Reading a nanobody's interface with thioredoxin, edit by edit

The starting design is a 116-residue nanobody modeled against one face of thioredoxin from a Candidatus Bathyarchaeota archaeon. Structures and binding changes alike come from a prediction model's assessment of each variant, and none is measured.

Target: MHSEDFMRGILRAIDRYNMYRGKEANARLVFANRSKIIVEFTGPFCYSCGFYDWIDDLRYEFMDELNLDIKIASMDEVKLGVYNVVYTLG

Starting nanobody: EVQLVESGGGQVETGGSLRLSCQASGSISSLYALAWFRQRPGKEREFVATIYTSDGSTTYGSSVKGRFTISRDNAKSTVYLQMNSLKPEDTAVYYCYALNYSSYSWGQGTQVTVSS

Backbone model:
Amino acid sequence: MHSEDFMRGILRAIDRYNMYRGKEANARLVFANRSKIIVEFTGPFCYSCGFYDWIDDLRYEFMDELNLDIKIASMDEVKLGVYNVVYTLG
Amino acid sequence: EVQLVESGGGQVETGGSLRLSCQASGSISSLYALAWFRQRPGKEREFVATIYTSDGSTTYGSSVKGRFTISRDNAKSTVYLQMNSLKPEDTAVYYCYALNYSSYSWGQGTQVTVSS
């Protein structure tokens, strides 16, 4: 298992995302294994106004770093302005 | 690799409280985050709670929000899960999860059984 490269890739993707999106949306890692990644998103964004595009941007950052097909499996608002998003790894 | 050992599981009646502990083999302040997951009978492992080491902020799964509290004691290298207002649906094996910058670790799990 190349767990060091995997974890470093996930964290690089999140860091790059936060650099580009930091004032609008912030991402932090909750969980990762070989099959899925869970990310906490926070920020002053409107849920109905394109939140999907913001979580999709991180999916692309993960695919770029990990060279894996990655899908958004679910999203859950755990409190106002805070979302947990599950990405599945293919 | 950080080693994790859960304790504090047991049987409790509906409405009761229980506190789980997770002892880490090394400093928890150097980790990225610590979390609790649980696996209910016949279900996949599901997220319960996370605490981030950098600022101590916490996040909870929607099914436990308002009833469970994650906390830590850096001096004891220990993470806790305070579970209040327990329901039969909370019956599960509870797992500690440590997220490092280069790896992750699971504990062995501790059984919690909530009787009606």
């Amino acid at each position: 298992m190349h767990s060091e490269d995997f974890m470093r890739g996930i964290l690089r993707a999140i860091d790059r995302y936060n650099m580009y999106r930091g004032k609008e949306a912030n991402a932090r890692l909750v969980f990762a294994n070989r099959s899925k990644i869970i990310v906490e998103f926070t920020g002053p964004f409107c849920y109905s106004c394109g939140f999907y595009d913001w979580i999709d941007d991180l999916r692309y950052e993960f695919m770029d770093e990990l060279n894996l097909d990655i899908k958004i499996a679910s999203m859950d608002e755990v409190k106002l302005g805070v979302y947990n998003v599950v990405y599945t790894l293919g | 690799e950080v080693q994790l050992v859960e304790s504090g599981g047991g049987q409790v009646e509906t409405g009761g409280s229980l506190r789980l502990s997770c002892q880490a083999s090394g400093s928890i302040s150097s980790l990225y985050a610590l979390a609790w997951f649980r696996q209910r009978p016949g279900k996949e492992r599901e997220f319960v709670a996370t605490i981030y080491t950098s600022d101590g902020s916490t996040t909870y799964g929607s099914s436990v929000k308002g009833r469970f509290t994650i906390s830590r004691d850096n001096a004891k290298s220990t993470v806790y899960l305070q579970m209040n207002s327990l329901k039969p649906e909370d019956t599960a094996v509870y797992y500690c999860y440590a997220l490092n910058y280069s790896s992750y670790s699971w504990g062995q799990g501790t059984q919690v059984t909530v009787s009606s």

Numbering runs sequentially along each chain, not by an antibody scheme. The nanobody covers a target strand around R28 to A32 and a helix carrying E4, M7 and L11. Its CDR1 and CDR3 loops reach both, CDR2 meets the target's R28, L29 and E40, and framework residues F37, F47 and W106 lie against the target's V30 and F31. Every edit is to the nanobody and is judged against the baseline, the best design so far.

The first variant is L99I, in CDR3, where the leucine rests against the target's M7 and L29. Modeled, it appears to enhance binding, and it becomes the baseline. Isoleucine touches the same two residues, so the contacts alone do not explain the gain. Its branch sits nearer the backbone, which may fit this hydrophobic spot better or steady the loop.

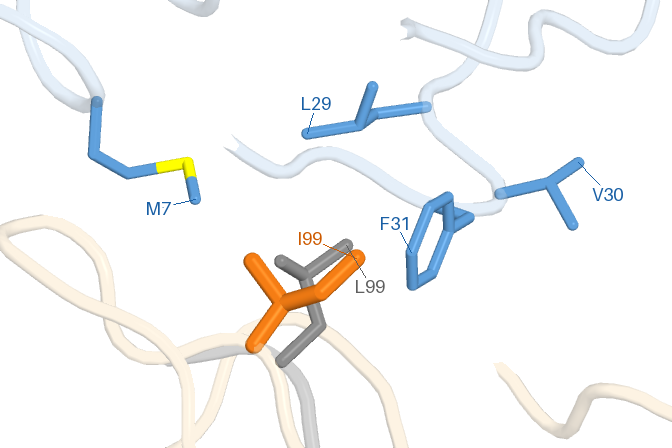
L99I with target M7, L29, V30 and F31; in all close-ups the old side chain is gray, the new one orange and target residues blue. Dashes in these pictures mark polar contacts in a single prediction; some don't hold up in repeat predictions, and the text doesn't count them.

T58D changes a CDR2 threonine that has no lasting contact with the target. The binder bearing it is predicted to perform like the baseline, which stays. The aspartate finds no partner either, and its charge probably sits harmlessly in solvent.

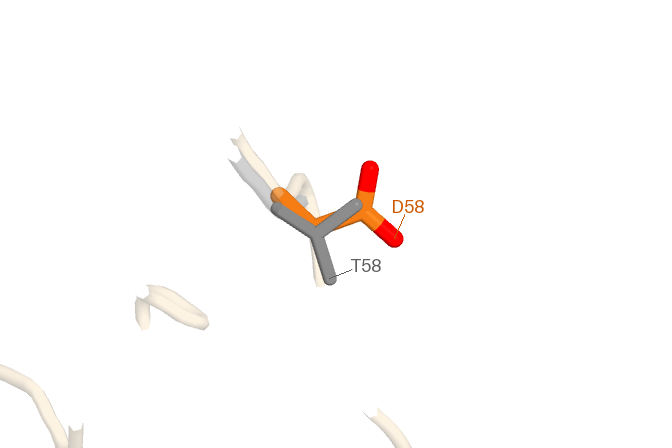
T58D, with no target residue near enough to draw.

N100V replaces a CDR3 asparagine that only grazes the target's M7. The computed verdict is detrimental. Valine grazes M7 too, but neighboring I99 loses its contact with that methionine. The edit may shift the loop, so that the cost appears one residue away.

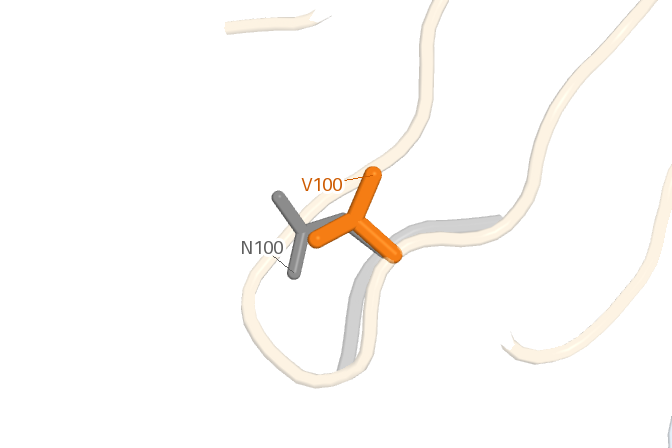
N100V, with no target residue near enough to draw.

Y52D alters a CDR2 tyrosine that lies against the target's R28 and L29 and hydrogen-bonds to the L29 backbone. With it applied, predicted binding is greatly reduced. The model can no longer place the nanobody reliably, so there are no new contacts to read. A short, charged side chain presumably cannot replace the ring's broad surface.

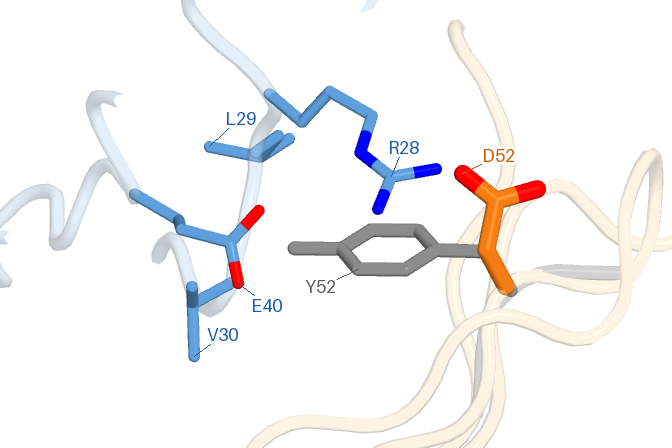
Y52D, overlaid on the earlier design's pose, with target R28, L29, V30 and E40.

A33S edits a CDR1 alanine with no steady hold on the target. From what the model says, it likely enhances binding, and it joins L99I in the baseline. Serine makes no steady contact either, leaving the gain unexplained. One possibility is that its hydroxyl supports the loop from within the nanobody.

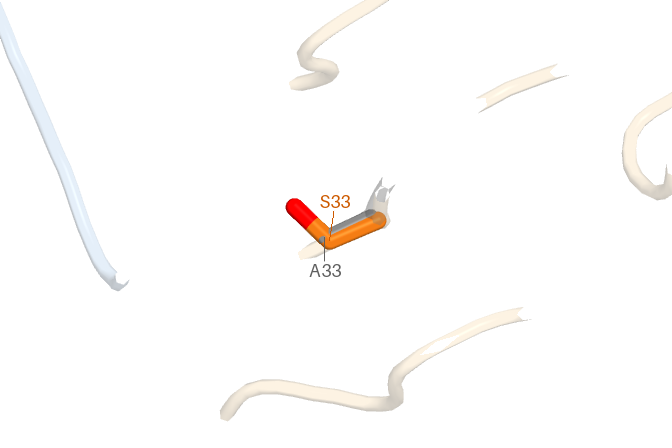
A33S, with no target residue near enough to draw.

Y104G removes a CDR3 tyrosine that leans on the target's M7, A32 and N33. The model suggests that it leaves affinity higher than before, so it is carried forward with L99I + A33S. Glycine only brushes M7. In the framework, the Y60 backbone gains a hydrogen bond to target N84, while S62 loses one to target D76. Shedding the ring may let the nanobody settle slightly differently; a side chain that makes contacts is not necessarily helping.

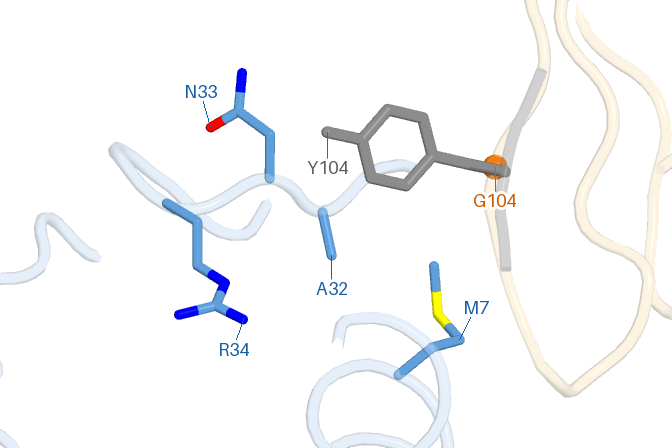
Y104G with target M7, A32, N33 and R34.

Y101R swaps a CDR3 tyrosine that sits against L11 on the target helix. In the model, it appears to impair binding. Arginine makes only glancing contact with the target's M7, R8 and L11, and the bond from Y60 to target N84 disappears. A flexible, charged chain probably covers the leucine less well than a flat ring.

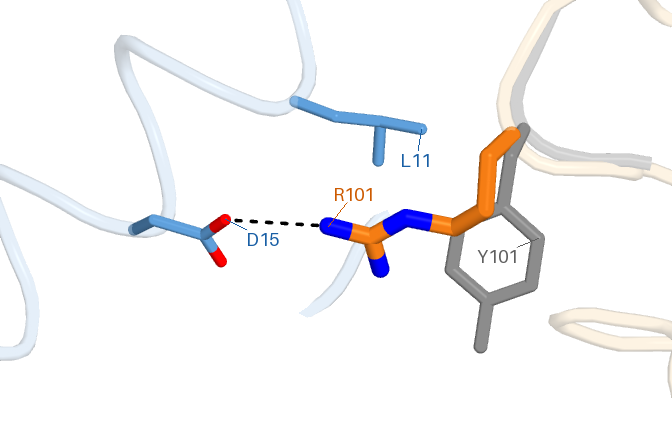
Y101R with target L11 and D15.

Y52F takes just the hydroxyl from the tyrosine that contacts the target's R28 and L29. This binder is predicted to perform like the baseline, and the edit is not kept. Phenylalanine rests on target R28 and E40, with no hydrogen bond to the L29 backbone, and the nanobody's T59 loses its bond to E40. That these losses are tolerated suggests the ring matters more than the hydroxyl.

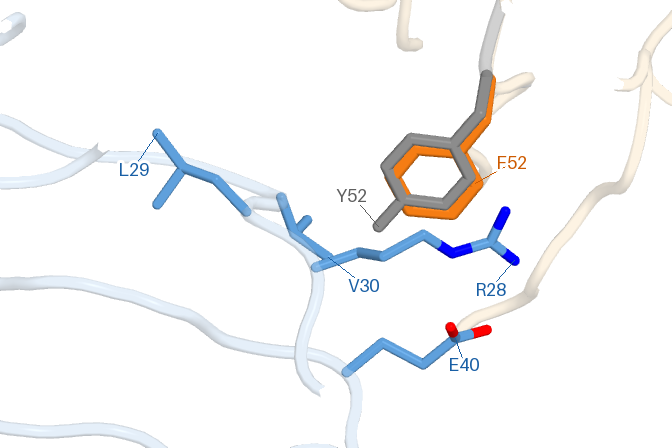
Y52F with target R28, L29, V30 and E40.

Y97L changes a CDR3 tyrosine that presses on the target's F31 and hydrogen-bonds to the backbone of target A32. The model judges it strongly detrimental. Leucine still reaches F31 but cannot form that bond, and I99 loses contact with target M7. A new hydrogen bond from S54 to target R28 does not compensate. The tyrosine probably anchors CDR3, though this variant cannot separate the ring's role from the hydroxyl's.

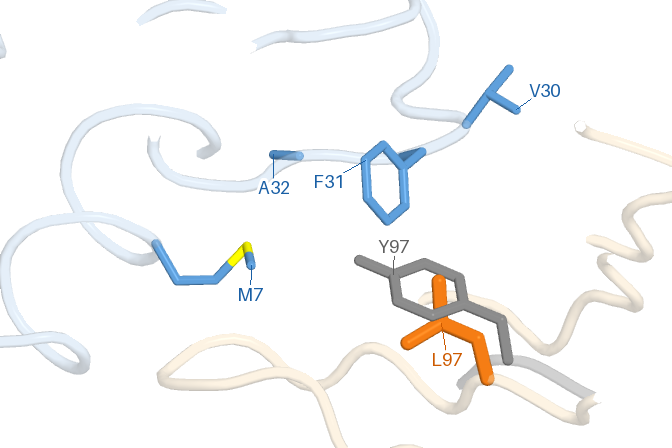
Y97L with target M7, V30, F31 and A32.

T50M lengthens a CDR2 residue that just reaches the target's V30. With it applied, binding is expected to be reduced. Methionine makes fuller contact with V30, yet Y60 loses its bond to target N84. The longer chain may crowd a space that threonine already fits.

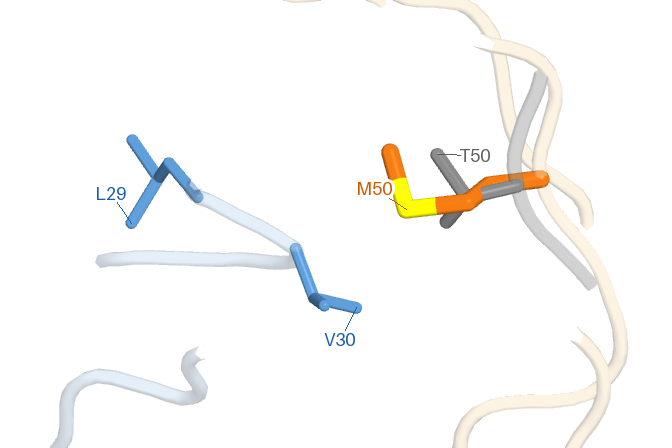
T50M with target L29 and V30.

Y52Q puts an amide in place of the ring that rests on the target's R28 and L29. From what the model says, it likely diminishes binding sharply. Glutamine keeps the R28 contact and the hydrogen bond to the L29 backbone, but stops packing against L29, and the bond from Y60 to target N84 goes. Compare phenylalanine, which has the ring without the bond and is tolerated. Together with aspartate, these results point to aromatic bulk as what position 52 needs.

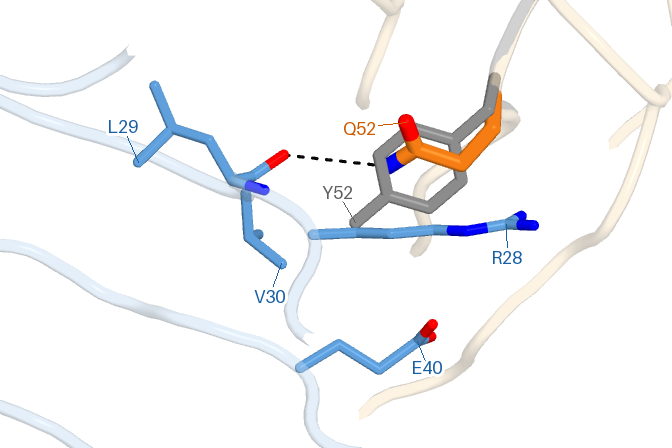
Y52Q with target R28, L29, V30 and E40.

S57L replaces a CDR2 serine that hydrogen-bonds to the target's R28. The model suggests that affinity stays about where it was, and serine remains. Leucine lies against the arginine instead, perhaps trading a polar contact for a comparable nonpolar one. The bond from Y60 to target N84 is lost here too, a warning against blaming other setbacks on that bond alone.

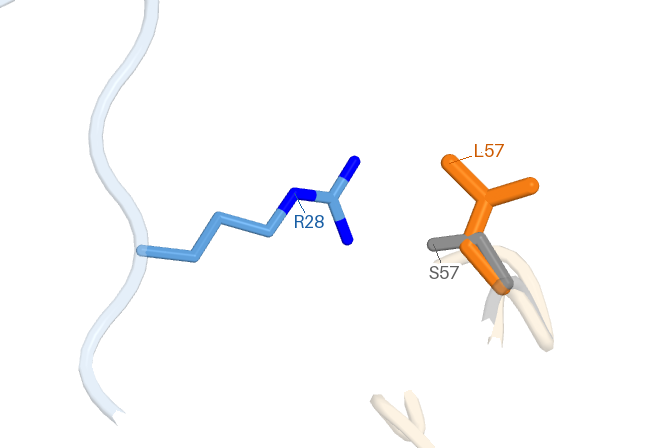
S57L with target R28.

D55Y edits the CDR2 aspartate that forms a salt bridge with the target's R28. As modeled, it appears to impair binding severely. Tyrosine makes no lasting contact, and Y60 again lets go of target N84. The likeliest cause is the loss of the negative charge paired with the arginine, though the added bulk may contribute.

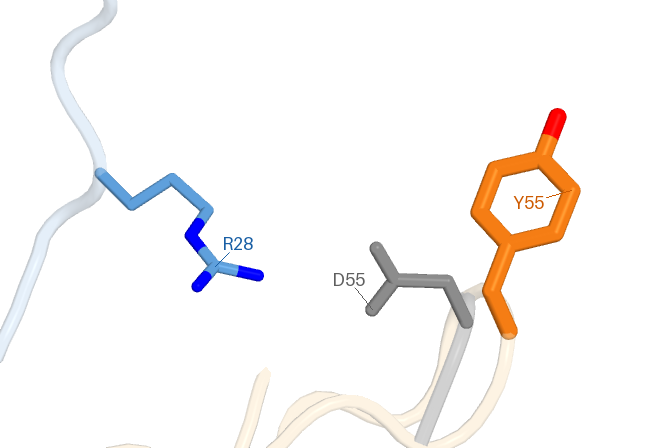
D55Y with target R28.

I99L restores the original leucine where isoleucine contacts the target's M7 and L29, now with A33S + Y104G present. This binder is predicted to underperform the baseline. Leucine touches the same pair, but Y97 loses its hydrogen bond to the target's A32 backbone. The preference for isoleucine thus holds in a second background, plausibly because its shape seats CDR3 better.

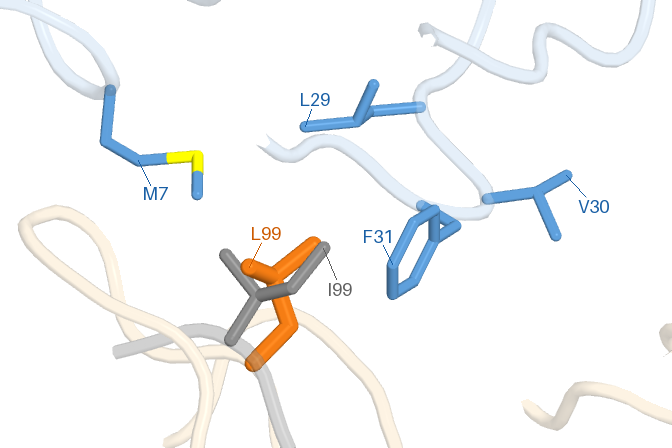
I99L with target M7, L29, V30 and F31.

Y32K changes the CDR1 tyrosine that spans the target's L11 and L29 and hydrogen-bonds to the L29 backbone. The computed verdict is strongly detrimental, and the model finds no dependable placement for the nanobody. Lysine probably fails twice over, removing a ring that links helix and strand and bringing a charge between two leucines.

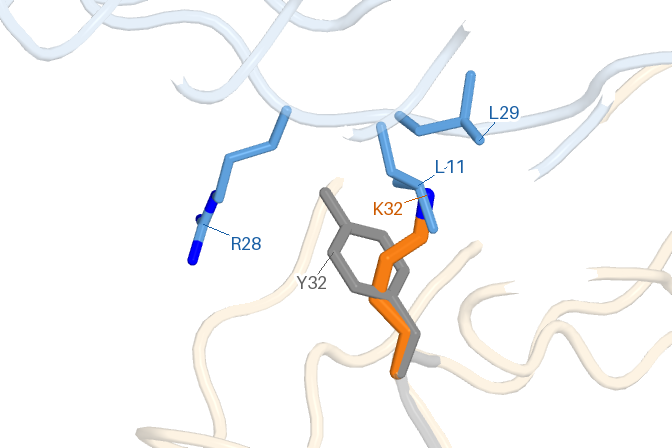
Y32K, overlaid on the earlier design's pose, with target L11, R28 and L29.

Y101P returns to the tyrosine resting on the target's L11. With it applied, predicted binding is reduced. Like arginine, proline only skims the target's M7, R8 and L11, and the bond from Y60 to target N84 is lost. Two very different replacements give the same pattern, which suggests that the missing ring is the main problem.

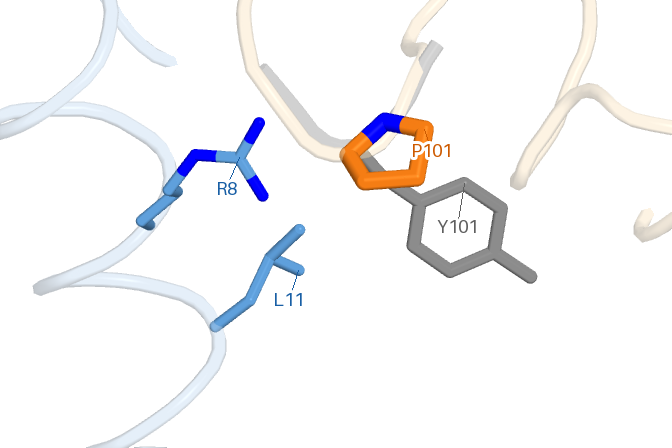
Y101P with target R8 and L11.

I99F enlarges the side chain lodged against the target's M7 and L29. From what the model says, it likely diminishes binding. Phenylalanine keeps both contacts and adds target L11, and S54 gains a hydrogen bond to target R28, but Y97 loses its bond to the target's A32 backbone. The ring may nudge CDR3 out of place. As with leucine, shape seems to count for more than hydrophobicity alone.

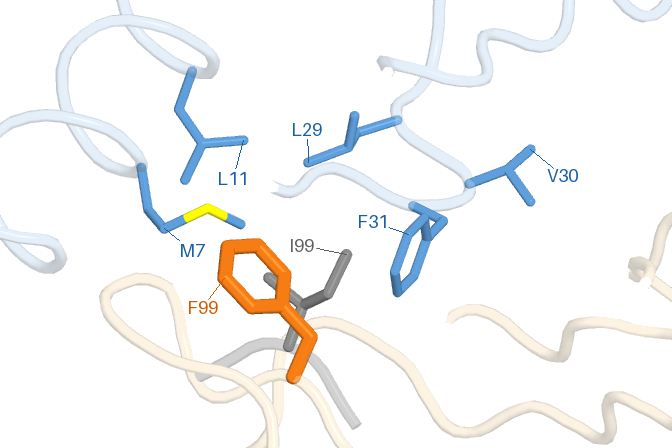
I99F with target M7, L11, L29, V30 and F31.

S57D puts a charge where serine hydrogen-bonds to the target's R28. The model suggests that it leaves affinity about where it was, and the baseline stands. Aspartate forms a salt bridge with R28, and S62 regains its bond to target D76. However, the new carboxylate also lies near the target's negative E40, so attraction and repulsion may cancel.

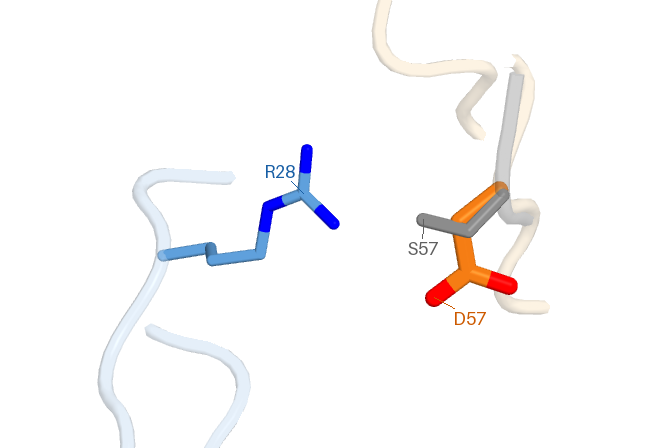
S57D with target R28.

The best design overall is L99I + A33S + Y104G. It is predicted to bind far better than the start, and its interface is modeled with confidence.

Final nanobody: EVQLVESGGGQVETGGSLRLSCQASGSISSLYSLAWFRQRPGKEREFVATIYTSDGSTTYGSSVKGRFTISRDNAKSTVYLQMNSLKPEDTAVYYCYAINYSSGSWGQGTQVTVSS

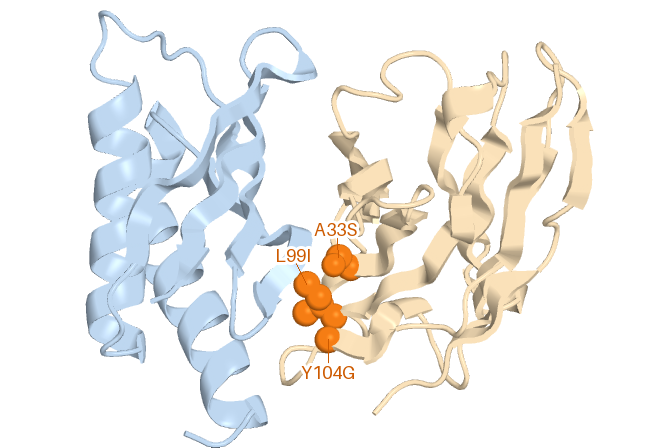
The whole final complex, with the target pale blue, the nanobody pale orange and side chains that differ from the start as orange spheres.

For this target, the predictions favor a binder that covers the hydrophobic patch of M7, L11, L29 and F31 with well-fitted side chains and offers R28 a negative charge. On the nanobody, that means tyrosines at 32 and 97, which both pack and bond to the target strand's backbone, tyrosine at 101 against target L11, an aromatic ring at 52, aspartate at 55 and isoleucine at 99. Framework F37, F47 and W106 keep their contacts with target V30 and F31, but are untested. Serine at 33 and glycine at 104 are favored with little or no direct contact, while 57 and 58 tolerate the changes tried.

The predictions argue against trading the rings at 32, 52, 97 or 101 for the nonaromatic residues tried, giving up the salt bridge at 55, adding bulk at 50 or 99, or placing valine at 100. Here, the fit of a side chain appears to matter more than how many target residues it touches.